Designing an antibody Fv against bacterial glutaredoxin

The starting design is an antibody Fv with a heavy chain (HC) and a light chain (LC): VH: QVQLVQSGAEVKKPGASVKVSCKAFGYTFTSYVIHWVRQAPGQGLEWVGWIRPLSGKTNYAQKFQGRVTMTRDTSISTAYMELSRLRSDDTAVYYCARSKTPYVAPRYMDYWGQGTMVTVSS VL: DIQMTQSPSSVSASVGDRVTIACRASQSVLKNLNWYQQRPGKAPQLLIYAADKLQSGVPSRFSGSGSGTDFTLTINSLQPEDFATYYCQQGISDPFTFGGGTKLEIK

Its target is a bacterial glutaredoxin: MDVNERIKAVLAEHPIVLFMKGTPEFPMCGFSSRAAQALNESHAQFHAVNVLADPEIRAALPHYANWPTFPQLFIQGELIGGCDIVEDLKASGELARMAADVAGASHA

In silico complex, binder last:
Amino acid sequence: MDVNERIKAVLAEHPIVLFMKGTPEFPMCGFSSRAAQALNESHAQFHAVNVLADPEIRAALPHYANWPTFPQLFIQGELIGGCDIVEDLKASGELARMAADVAGASHA
Amino acid sequence: QVQLVQSGAEVKKPGASVKVSCKAFGYTFTSYVIHWVRQAPGQGLEWVGWIRPLSGKTNYAQKFQGRVTMTRDTSISTAYMELSRLRSDDTAVYYCARSKTPYVAPRYMDYWGQGTMVTVSS
Amino acid sequence: DIQMTQSPSSVSASVGDRVTIACRASQSVLKNLNWYQQRPGKAPQLLIYAADKLQSGVPSRFSGSGSGTDFTLTINSLQPEDFATYYCQQGISDPFTFGGGTKLEIK
Repeated sequence: MDVNERIKAVLAEHPIVLFMKGTPEFPMCGFSSRAAQALNESHAQFHAVNVLADPEIRAALPHYANWPTFPQLFIQGELIGGCDIVEDLKASGELARMAADVAGASHA
Repeated sequence: QVQLVQSGAEVKKPGASVKVSCKAFGYTFTSYVIHWVRQAPGQGLEWVGWIRPLSGKTNYAQKFQGRVTMTRDTSISTAYMELSRLRSDDTAVYYCARSKTPYVAPRYMDYWGQGTMVTVSS
Repeated sequence: DIQMTQSPSSVSASVGDRVTIACRASQSVLKNLNWYQQRPGKAPQLLIYAADKLQSGVPSRFSGSGSGTDFTLTINSLQPEDFATYYCQQGISDPFTFGGGTKLEIK
């Protein structure tokens, strides 16, 4: 399967996806750790993709999303941003609201 | 109709400060980043910085660090840019512009204010 | 800072002509390259975002292409309202720098 189709499939299957270095339990990069922590503290249910375990996705995602660095947070298939944007949204309470909206839509 | 309406022209002396306002209409003000961009007479466009209205977080071009302050009043959907210790080379039209997408990296500017001329002369 | 270089600095053309404007970044911006039109005495207006995506309400005679460092704005079949100054701008990192502009003048 083409790597872009694999990315689309992950984004279609999961409402909230974090592409990160490592896993939420064992992050391998400080930026990835901070983004995962912001999501956890916002009580967001999310799917993590460890790009260190998937070199094809790691190489392709910057072009796919037009965003050069990791982590990358997607909500409903749309790029939200990297670590600094995710932390801003967490600090303002907006990340929790966005996550709750997605959870509400999924249960409706 | 998304619209950004800016305050009127200002004439200032070197060393003074100026505060330009940008009032937003037709969209949810707190969801979109506001950029500030300036244009000296006959010159190109220069990015000054941005503000996220919901949180008040800012990011300034290094050239303006320590001289620029961007604020907002969410109750009246208005962003502000204040530039201090003005010099003659700060003479420019100052524009506010909205990011194209809500909550995303502020990389696009889809709606612009009409501009505010700031003239700094002795 | 990422330097944005536009060429030419000005171009003279007739209604109905096809015009291309080039923009080069000092390092890769992926497709984070935007084009703005500025008519005399007016604020800039977004034409093209993400290198090749047309902003809502922009006529289809405008198109953008490129990725990485080299980008092109193309205007097919110039109209009288297209005589303006055009700016590219990179949106990948602060400061979000602009090209020096290309003035499109009637021949």

Every structure and outcome here is a model's prediction, not an experimental finding. Numbering runs sequentially along each chain, not by an antibody scheme. Mutations are always in the antibody, and the residues they contact are the target's.

HC Tyr103, in CDR-H3, lies against the target's helical residues Leu89, Glu94 and Met98 and hydrogen-bonds to Glu94. HC Arg52 forms a salt bridge with Asp88, HC Leu54 meets Ser92, and HC Ala105 and HC Arg107 rest on Trp67. The target's loop residue Asn66 makes hydrogen bonds with HC Arg107, LC Lys31 and LC Asn32, while LC Leu30 and LC Ile92 cover nearby Pro68. Each step begins from the parent sequence, the best design so far.

1. Is it favourable to change HC arginine 107 to asparagine, LC leucine 30 to isoleucine and LC asparagine 32 to tyrosine, when all three contact Asn66? No, the prediction is strongly unfavourable. The variant has no reliable pose, but a likely cause is disruption of the hydrogen bonds around Asn66.

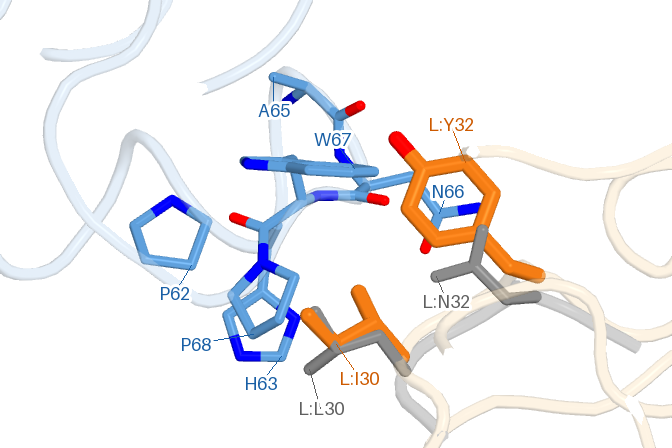
LC leucine 30 to isoleucine and asparagine 32 to tyrosine are overlaid on the parent's pose, with old side chains gray, new ones orange, and target residues including Asn66 and Pro68 blue. Dashes in these pictures mark polar contacts in a single prediction; the text follows the consensus of the predictions, so the two can differ.

2. Would binding be stronger or weaker with HC tyrosine 103 to phenylalanine and LC asparagine 32 to serine, replacing residues that hydrogen-bond to Glu94 and Asn66 respectively? Much weaker, the model predicts, and it cannot place the antibody with confidence. Phenylalanine lacks the hydroxyl and serine has a shorter reach, so either could break a useful bond.

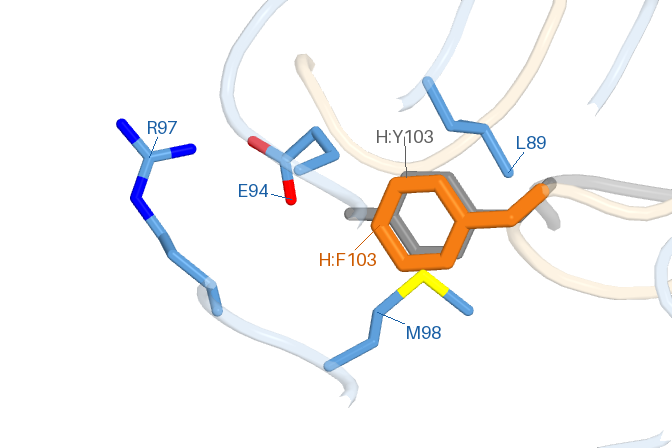
HC tyrosine 103 to phenylalanine is shown with the target's Leu89, Glu94, Arg97 and Met98.

3. What is the verdict on HC tyrosine 103 to leucine, HC arginine 107 to phenylalanine and LC alanine 50 to glycine? The tyrosine sits on Leu89, Glu94 and Met98, the arginine holds Asn66 and Trp67, and the alanine grazes Asn66. Unfavourable: predicted binding falls sharply. No dependable pose emerges, perhaps because neither new HC side chain can make its predecessor's hydrogen bond.

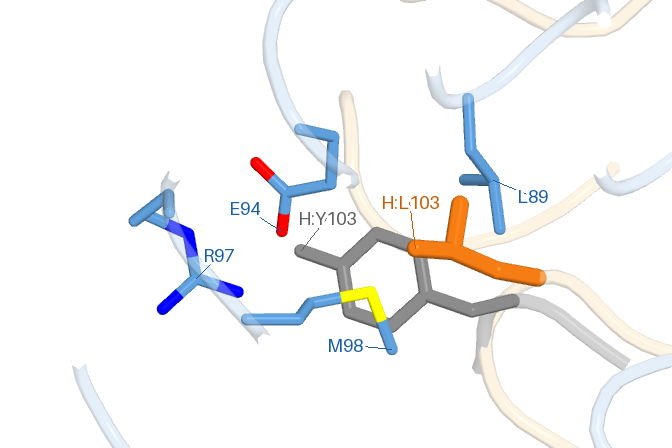
HC tyrosine 103 to leucine appears beside the target's Leu89, Glu94, Arg97 and Met98.

4. Does it help to change HC lysine 57 to histidine, LC leucine 30 to tryptophan and LC lysine 31 to tyrosine? The first brushes Asp84 and Asp88, the second covers Pro62, His63, Asn66 and Pro68, and the third bonds to Asn66 through its backbone. No, the computed result is far worse. The pose is uncertain, though the large aromatic rings may crowd the target's loop.

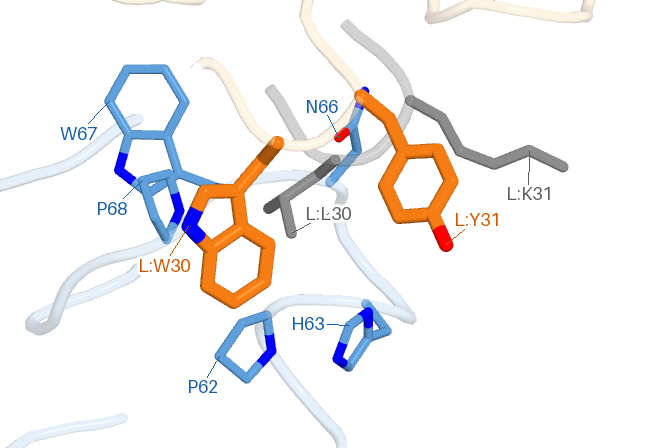
LC leucine 30 to tryptophan and lysine 31 to tyrosine are drawn with the target's Pro62, His63, Asn66, Trp67 and Pro68.

5. HC Val104 skims Leu79, Ile80 and Ile85, and HC Ala105 rests on Trp67. Would valine 104 to serine with alanine 105 to proline make a stronger or weaker binder? Stronger, by prediction, and both mutations enter the parent sequence. The serine hydrogen-bonds to the Leu79 backbone, while the proline contacts Gly81 and Ile85 as well as Trp67. Either the polar link to the strand or the ring's broader packing could account for the gain.

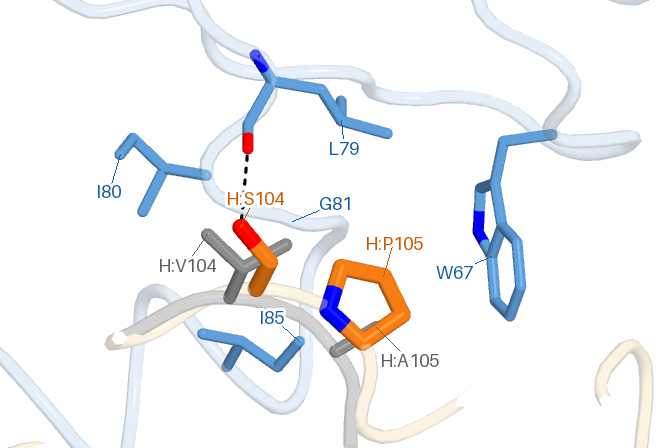
HC valine 104 to serine and alanine 105 to proline are shown with the target's Trp67, Leu79, Ile80, Gly81 and Ile85.

6. What verdict goes to LC lysine 31 to serine and LC isoleucine 92 to leucine, where the old residues touch Asn66 and Pro68 respectively? Neutral: modelled binding is about flat, and the parent sequence stays. Leucine keeps Pro68 and adds Trp67. Serine preserves the bond to Asn66, presumably because it comes from the antibody's backbone.

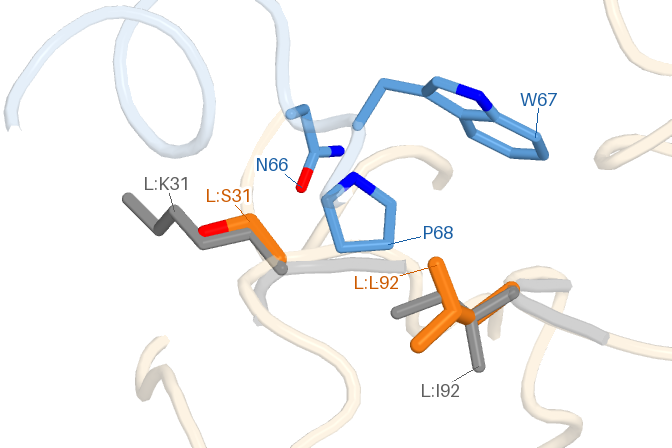
LC lysine 31 to serine and isoleucine 92 to leucine appear with the target's Asn66, Trp67 and Pro68.

7. HC Lys57 now forms a salt bridge with Asp88, and HC Arg107 still holds Asn66 and Trp67. Is lysine 57 to histidine with arginine 107 to glutamate favourable? No, it is predicted to be very harmful, leaving no trustworthy pose. Mostly neutral histidine probably weakens the salt bridge, and glutamate cannot donate arginine's hydrogen bond.

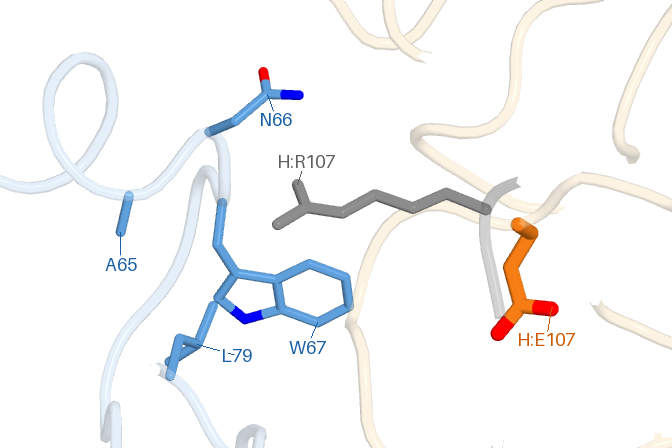
HC arginine 107 to glutamate is drawn with the target's Ala65, Asn66, Trp67 and Leu79.

8. HC Arg52 pairs with Asp88, which HC Ser55 only just reaches. Would arginine 52 to aspartate with serine 55 to threonine strengthen or weaken binding? The model expects it to weaken greatly and finds no convincing pose. A plausible reason is that aspartate turns attraction to Asp88 into repulsion.

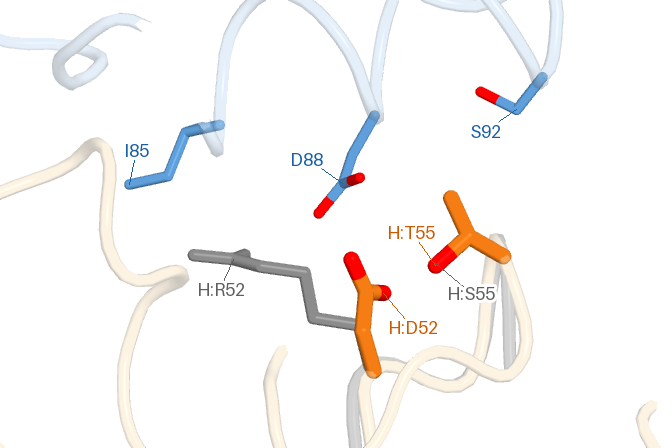
HC arginine 52 to aspartate and serine 55 to threonine are overlaid on the parent's pose beside the target's Ile85, Asp88 and Ser92.

9. How should we judge HC leucine 54 to isoleucine, proline 105 to alanine and tyrosine 108 to alanine? The leucine meets Ser92 and Glu94, the proline meets Trp67, Gly81 and Ile85, and the tyrosine grazes Asn66. Neutral: predicted binding hardly moves, and nothing is kept. HC Ala105 retains Trp67 and makes a backbone-to-backbone hydrogen bond with Ile80, against which HC Ser104 now settles. However, HC Ile54 keeps only Ser92, HC Ala108 has no lasting contact, and HC Tyr103 loses Leu89, so gains and losses may cancel.

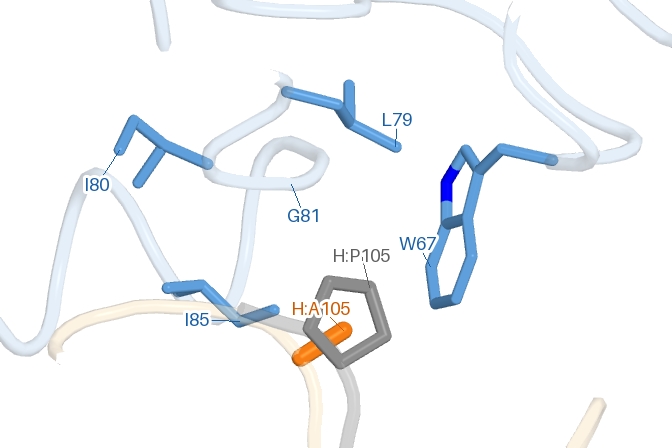
HC proline 105 to alanine is shown with the target's Trp67, Leu79, Ile80, Gly81 and Ile85.

10. Starting from those same parent contacts, are HC leucine 54 to isoleucine and proline 105 to alanine favourable by themselves? Yes, the prediction is favourable, and both are carried forward. The Ile80 contacts appear again, but HC Ile54 keeps Glu94 and HC Tyr103 keeps Leu89. Only HC Tyr108 distinguishes this variant from the previous one, suggesting that it supports the CDR-H3 loop despite scarcely meeting the target.

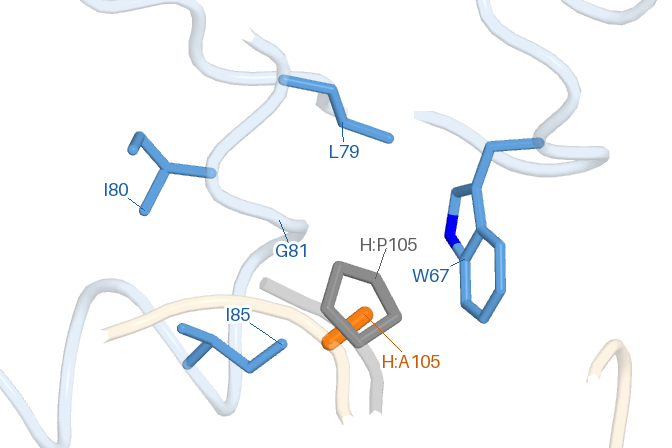
HC proline 105 to alanine appears among the target's Trp67, Leu79, Ile80, Gly81 and Ile85.

11. With HC Ser104 against Ile80 and HC Tyr108 brushing Asn66, would serine 104 to aspartate and tyrosine 108 to aspartate give a stronger or weaker binder? Far weaker in the model, with no settled pose. Added negative charge may suit this acidic surface poorly, and any support from the tyrosine is gone.

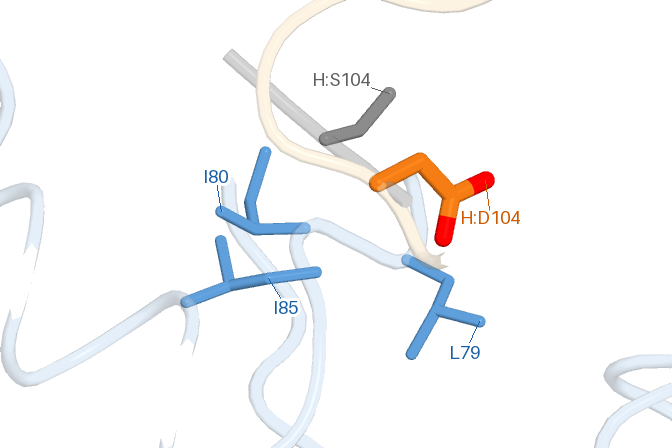
HC serine 104 to aspartate is drawn with the target's Leu79, Ile80 and Ile85.

12. What is the verdict on HC alanine 105 to valine and LC asparagine 32 to leucine, given that the alanine contacts Trp67 and Ile80 and the asparagine bonds to Asn66? Unfavourable: computed binding drops steeply, and the pose is unresolved. Leucine's side chain cannot form hydrogen bonds, and branched valine may fit badly beside the strand.

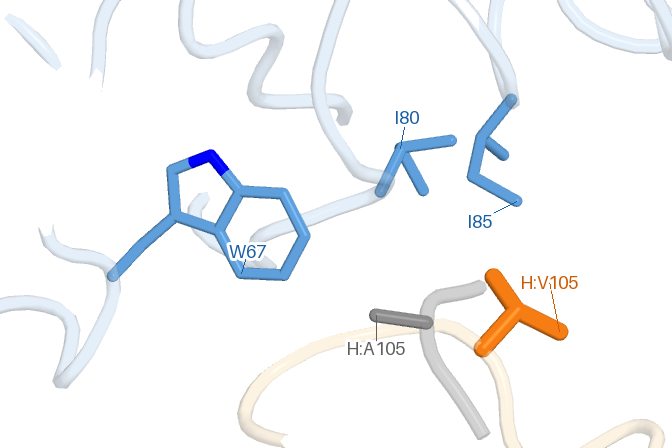
HC alanine 105 to valine is shown with the target's Trp67, Ile80 and Ile85.

13. Is it favourable to change HC serine 31 to lysine, alanine 105 to proline and proline 106 to tyrosine, when only the alanine has steady contacts, with Trp67 and Ile80? Yes, predicted binding improves, and all three join the parent sequence. HC Tyr106 lies against Trp67 and Ile85 and hydrogen-bonds to Asp84, while HC Pro105 skims Ile85 and HC Lys31 makes no stable contact. Neighbours shift too: HC Arg107 trades Trp67 for the Ala65 backbone, LC Ile92 gains Trp67, HC Ile54 loses Ser92 and HC Ser104 loses Ile80. The tyrosine's contacts offer one explanation, but its effect is not isolated.

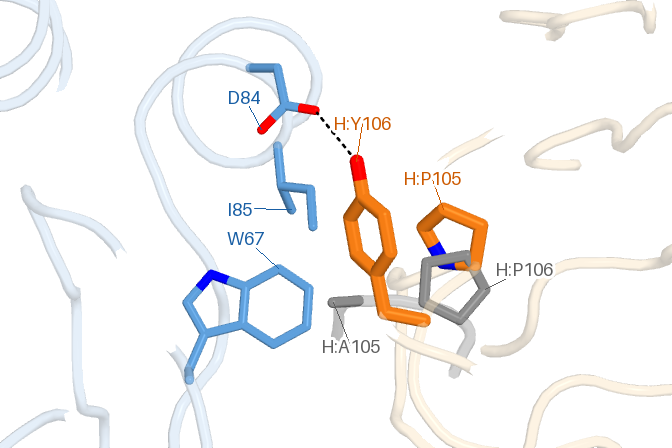
HC alanine 105 to proline and proline 106 to tyrosine appear with the target's Trp67, Asp84 and Ile85, with the old binder overlaid on the new pose.

14. Would HC lysine 57 to arginine, threonine 101 to arginine and aspartate 110 to alanine strengthen or weaken binding? The lysine rests on Asp88, the threonine grazes Leu79, and the aspartate has no regular partner on the target. Binding is predicted to strengthen, and all three are kept. HC Arg57 contacts Asp84 and forms a salt bridge with Asp88, while the other two new residues make no steady contact. HC Arg52 adds a salt bridge to Asp84 and reaches Ile85, which HC Tyr106 releases. Each mutation makes the antibody more positive, so a better charge match with the acidic helix is plausible.

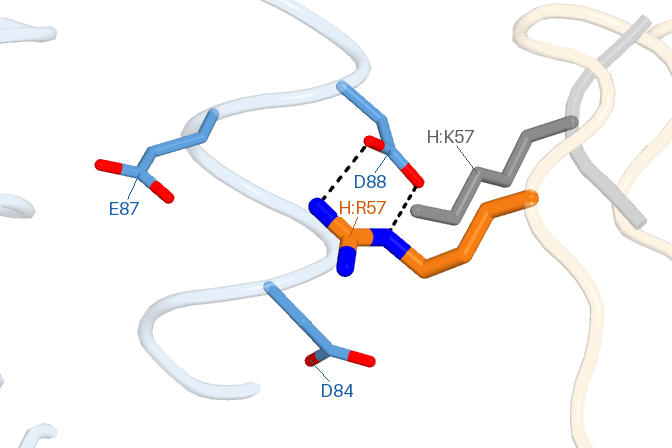
HC lysine 57 to arginine is drawn with the target's Asp84, Glu87 and Asp88.

15. What verdict goes to HC lysine 31 to asparagine, HC proline 105 to tryptophan and LC glycine 91 to phenylalanine? The lysine now brushes Glu94, the proline nestles against Trp67, Leu79 and Gly81, and the glycine just reaches Trp67. Unfavourable: expected binding goes far down, with no reliable pose. The two bulky rings probably overfill the space around Trp67.

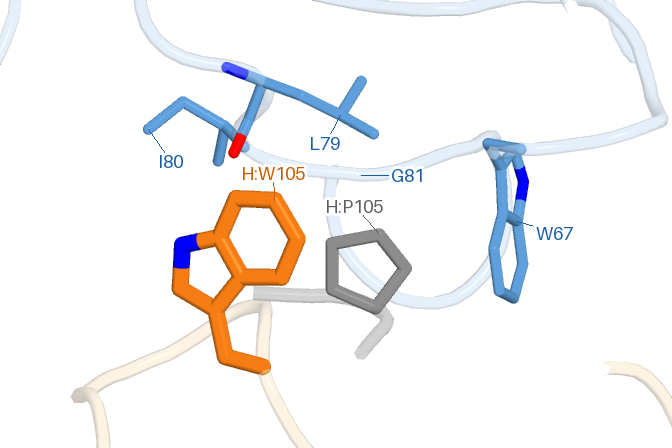
HC proline 105 to tryptophan is shown with the target's Trp67, Leu79, Ile80 and Gly81.

The best design comes from step 14, has a confidently modelled interface, and is predicted to bind far better than the start: VH: QVQLVQSGAEVKKPGASVKVSCKAFGYTFTKYVIHWVRQAPGQGLEWVGWIRPISGRTNYAQKFQGRVTMTRDTSISTAYMELSRLRSDDTAVYYCARSKRPYSPYRYMAYWGQGTMVTVSS VL: DIQMTQSPSSVSASVGDRVTIACRASQSVLKNLNWYQQRPGKAPQLLIYAADKLQSGVPSRFSGSGSGTDFTLTINSLQPEDFATYYCQQGISDPFTFGGGTKLEIK

It carries HC Lys31, Ile54, Arg57, Arg101, Ser104, Pro105, Tyr106 and Ala110, with the LC unchanged.

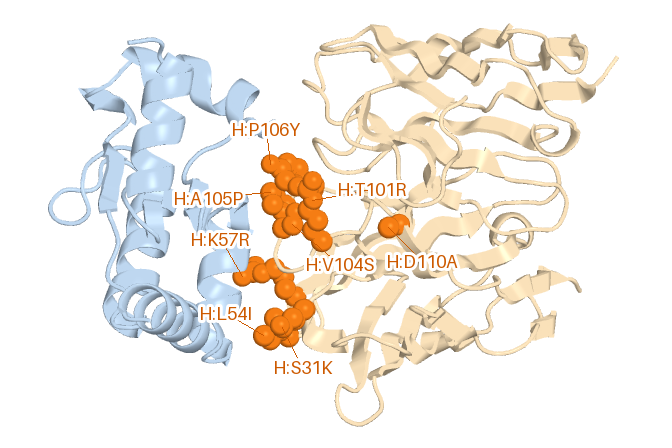
The final complex shows the target in pale blue, the binder in pale orange, and side chains that differ from the start as orange spheres.

What does this target want from a binder? The predictions favour positive charge facing Asp84 and Asp88, supplied by HC Arg52 and HC Arg57, with HC Ser55 adding a hydrogen bond. They favour tyrosines that both pack and bond: HC Tyr103 covers Ile80, Ile85, Leu89 and Met98 while bonding to Glu94, and HC Tyr106 ends up against Asn66 and Trp67, bonded to the Ala65 backbone. HC position 105 suits compact alanine or proline. The target's loop suits polar LC Asn32 at Asn66, flanked by aliphatic LC Leu30 and LC Ile92.

The predictions also favour keeping HC Tyr108 and, less certainly, HC Arg107, although neither is a main contact in the final complex. They disfavour new acidic residues at the interface, extra bulk at HC position 105 or LC positions 30, 31 and 91, and lost hydrogen bonds to Asn66 or Glu94. These cautions come from combined mutations, so each position's share remains uncertain.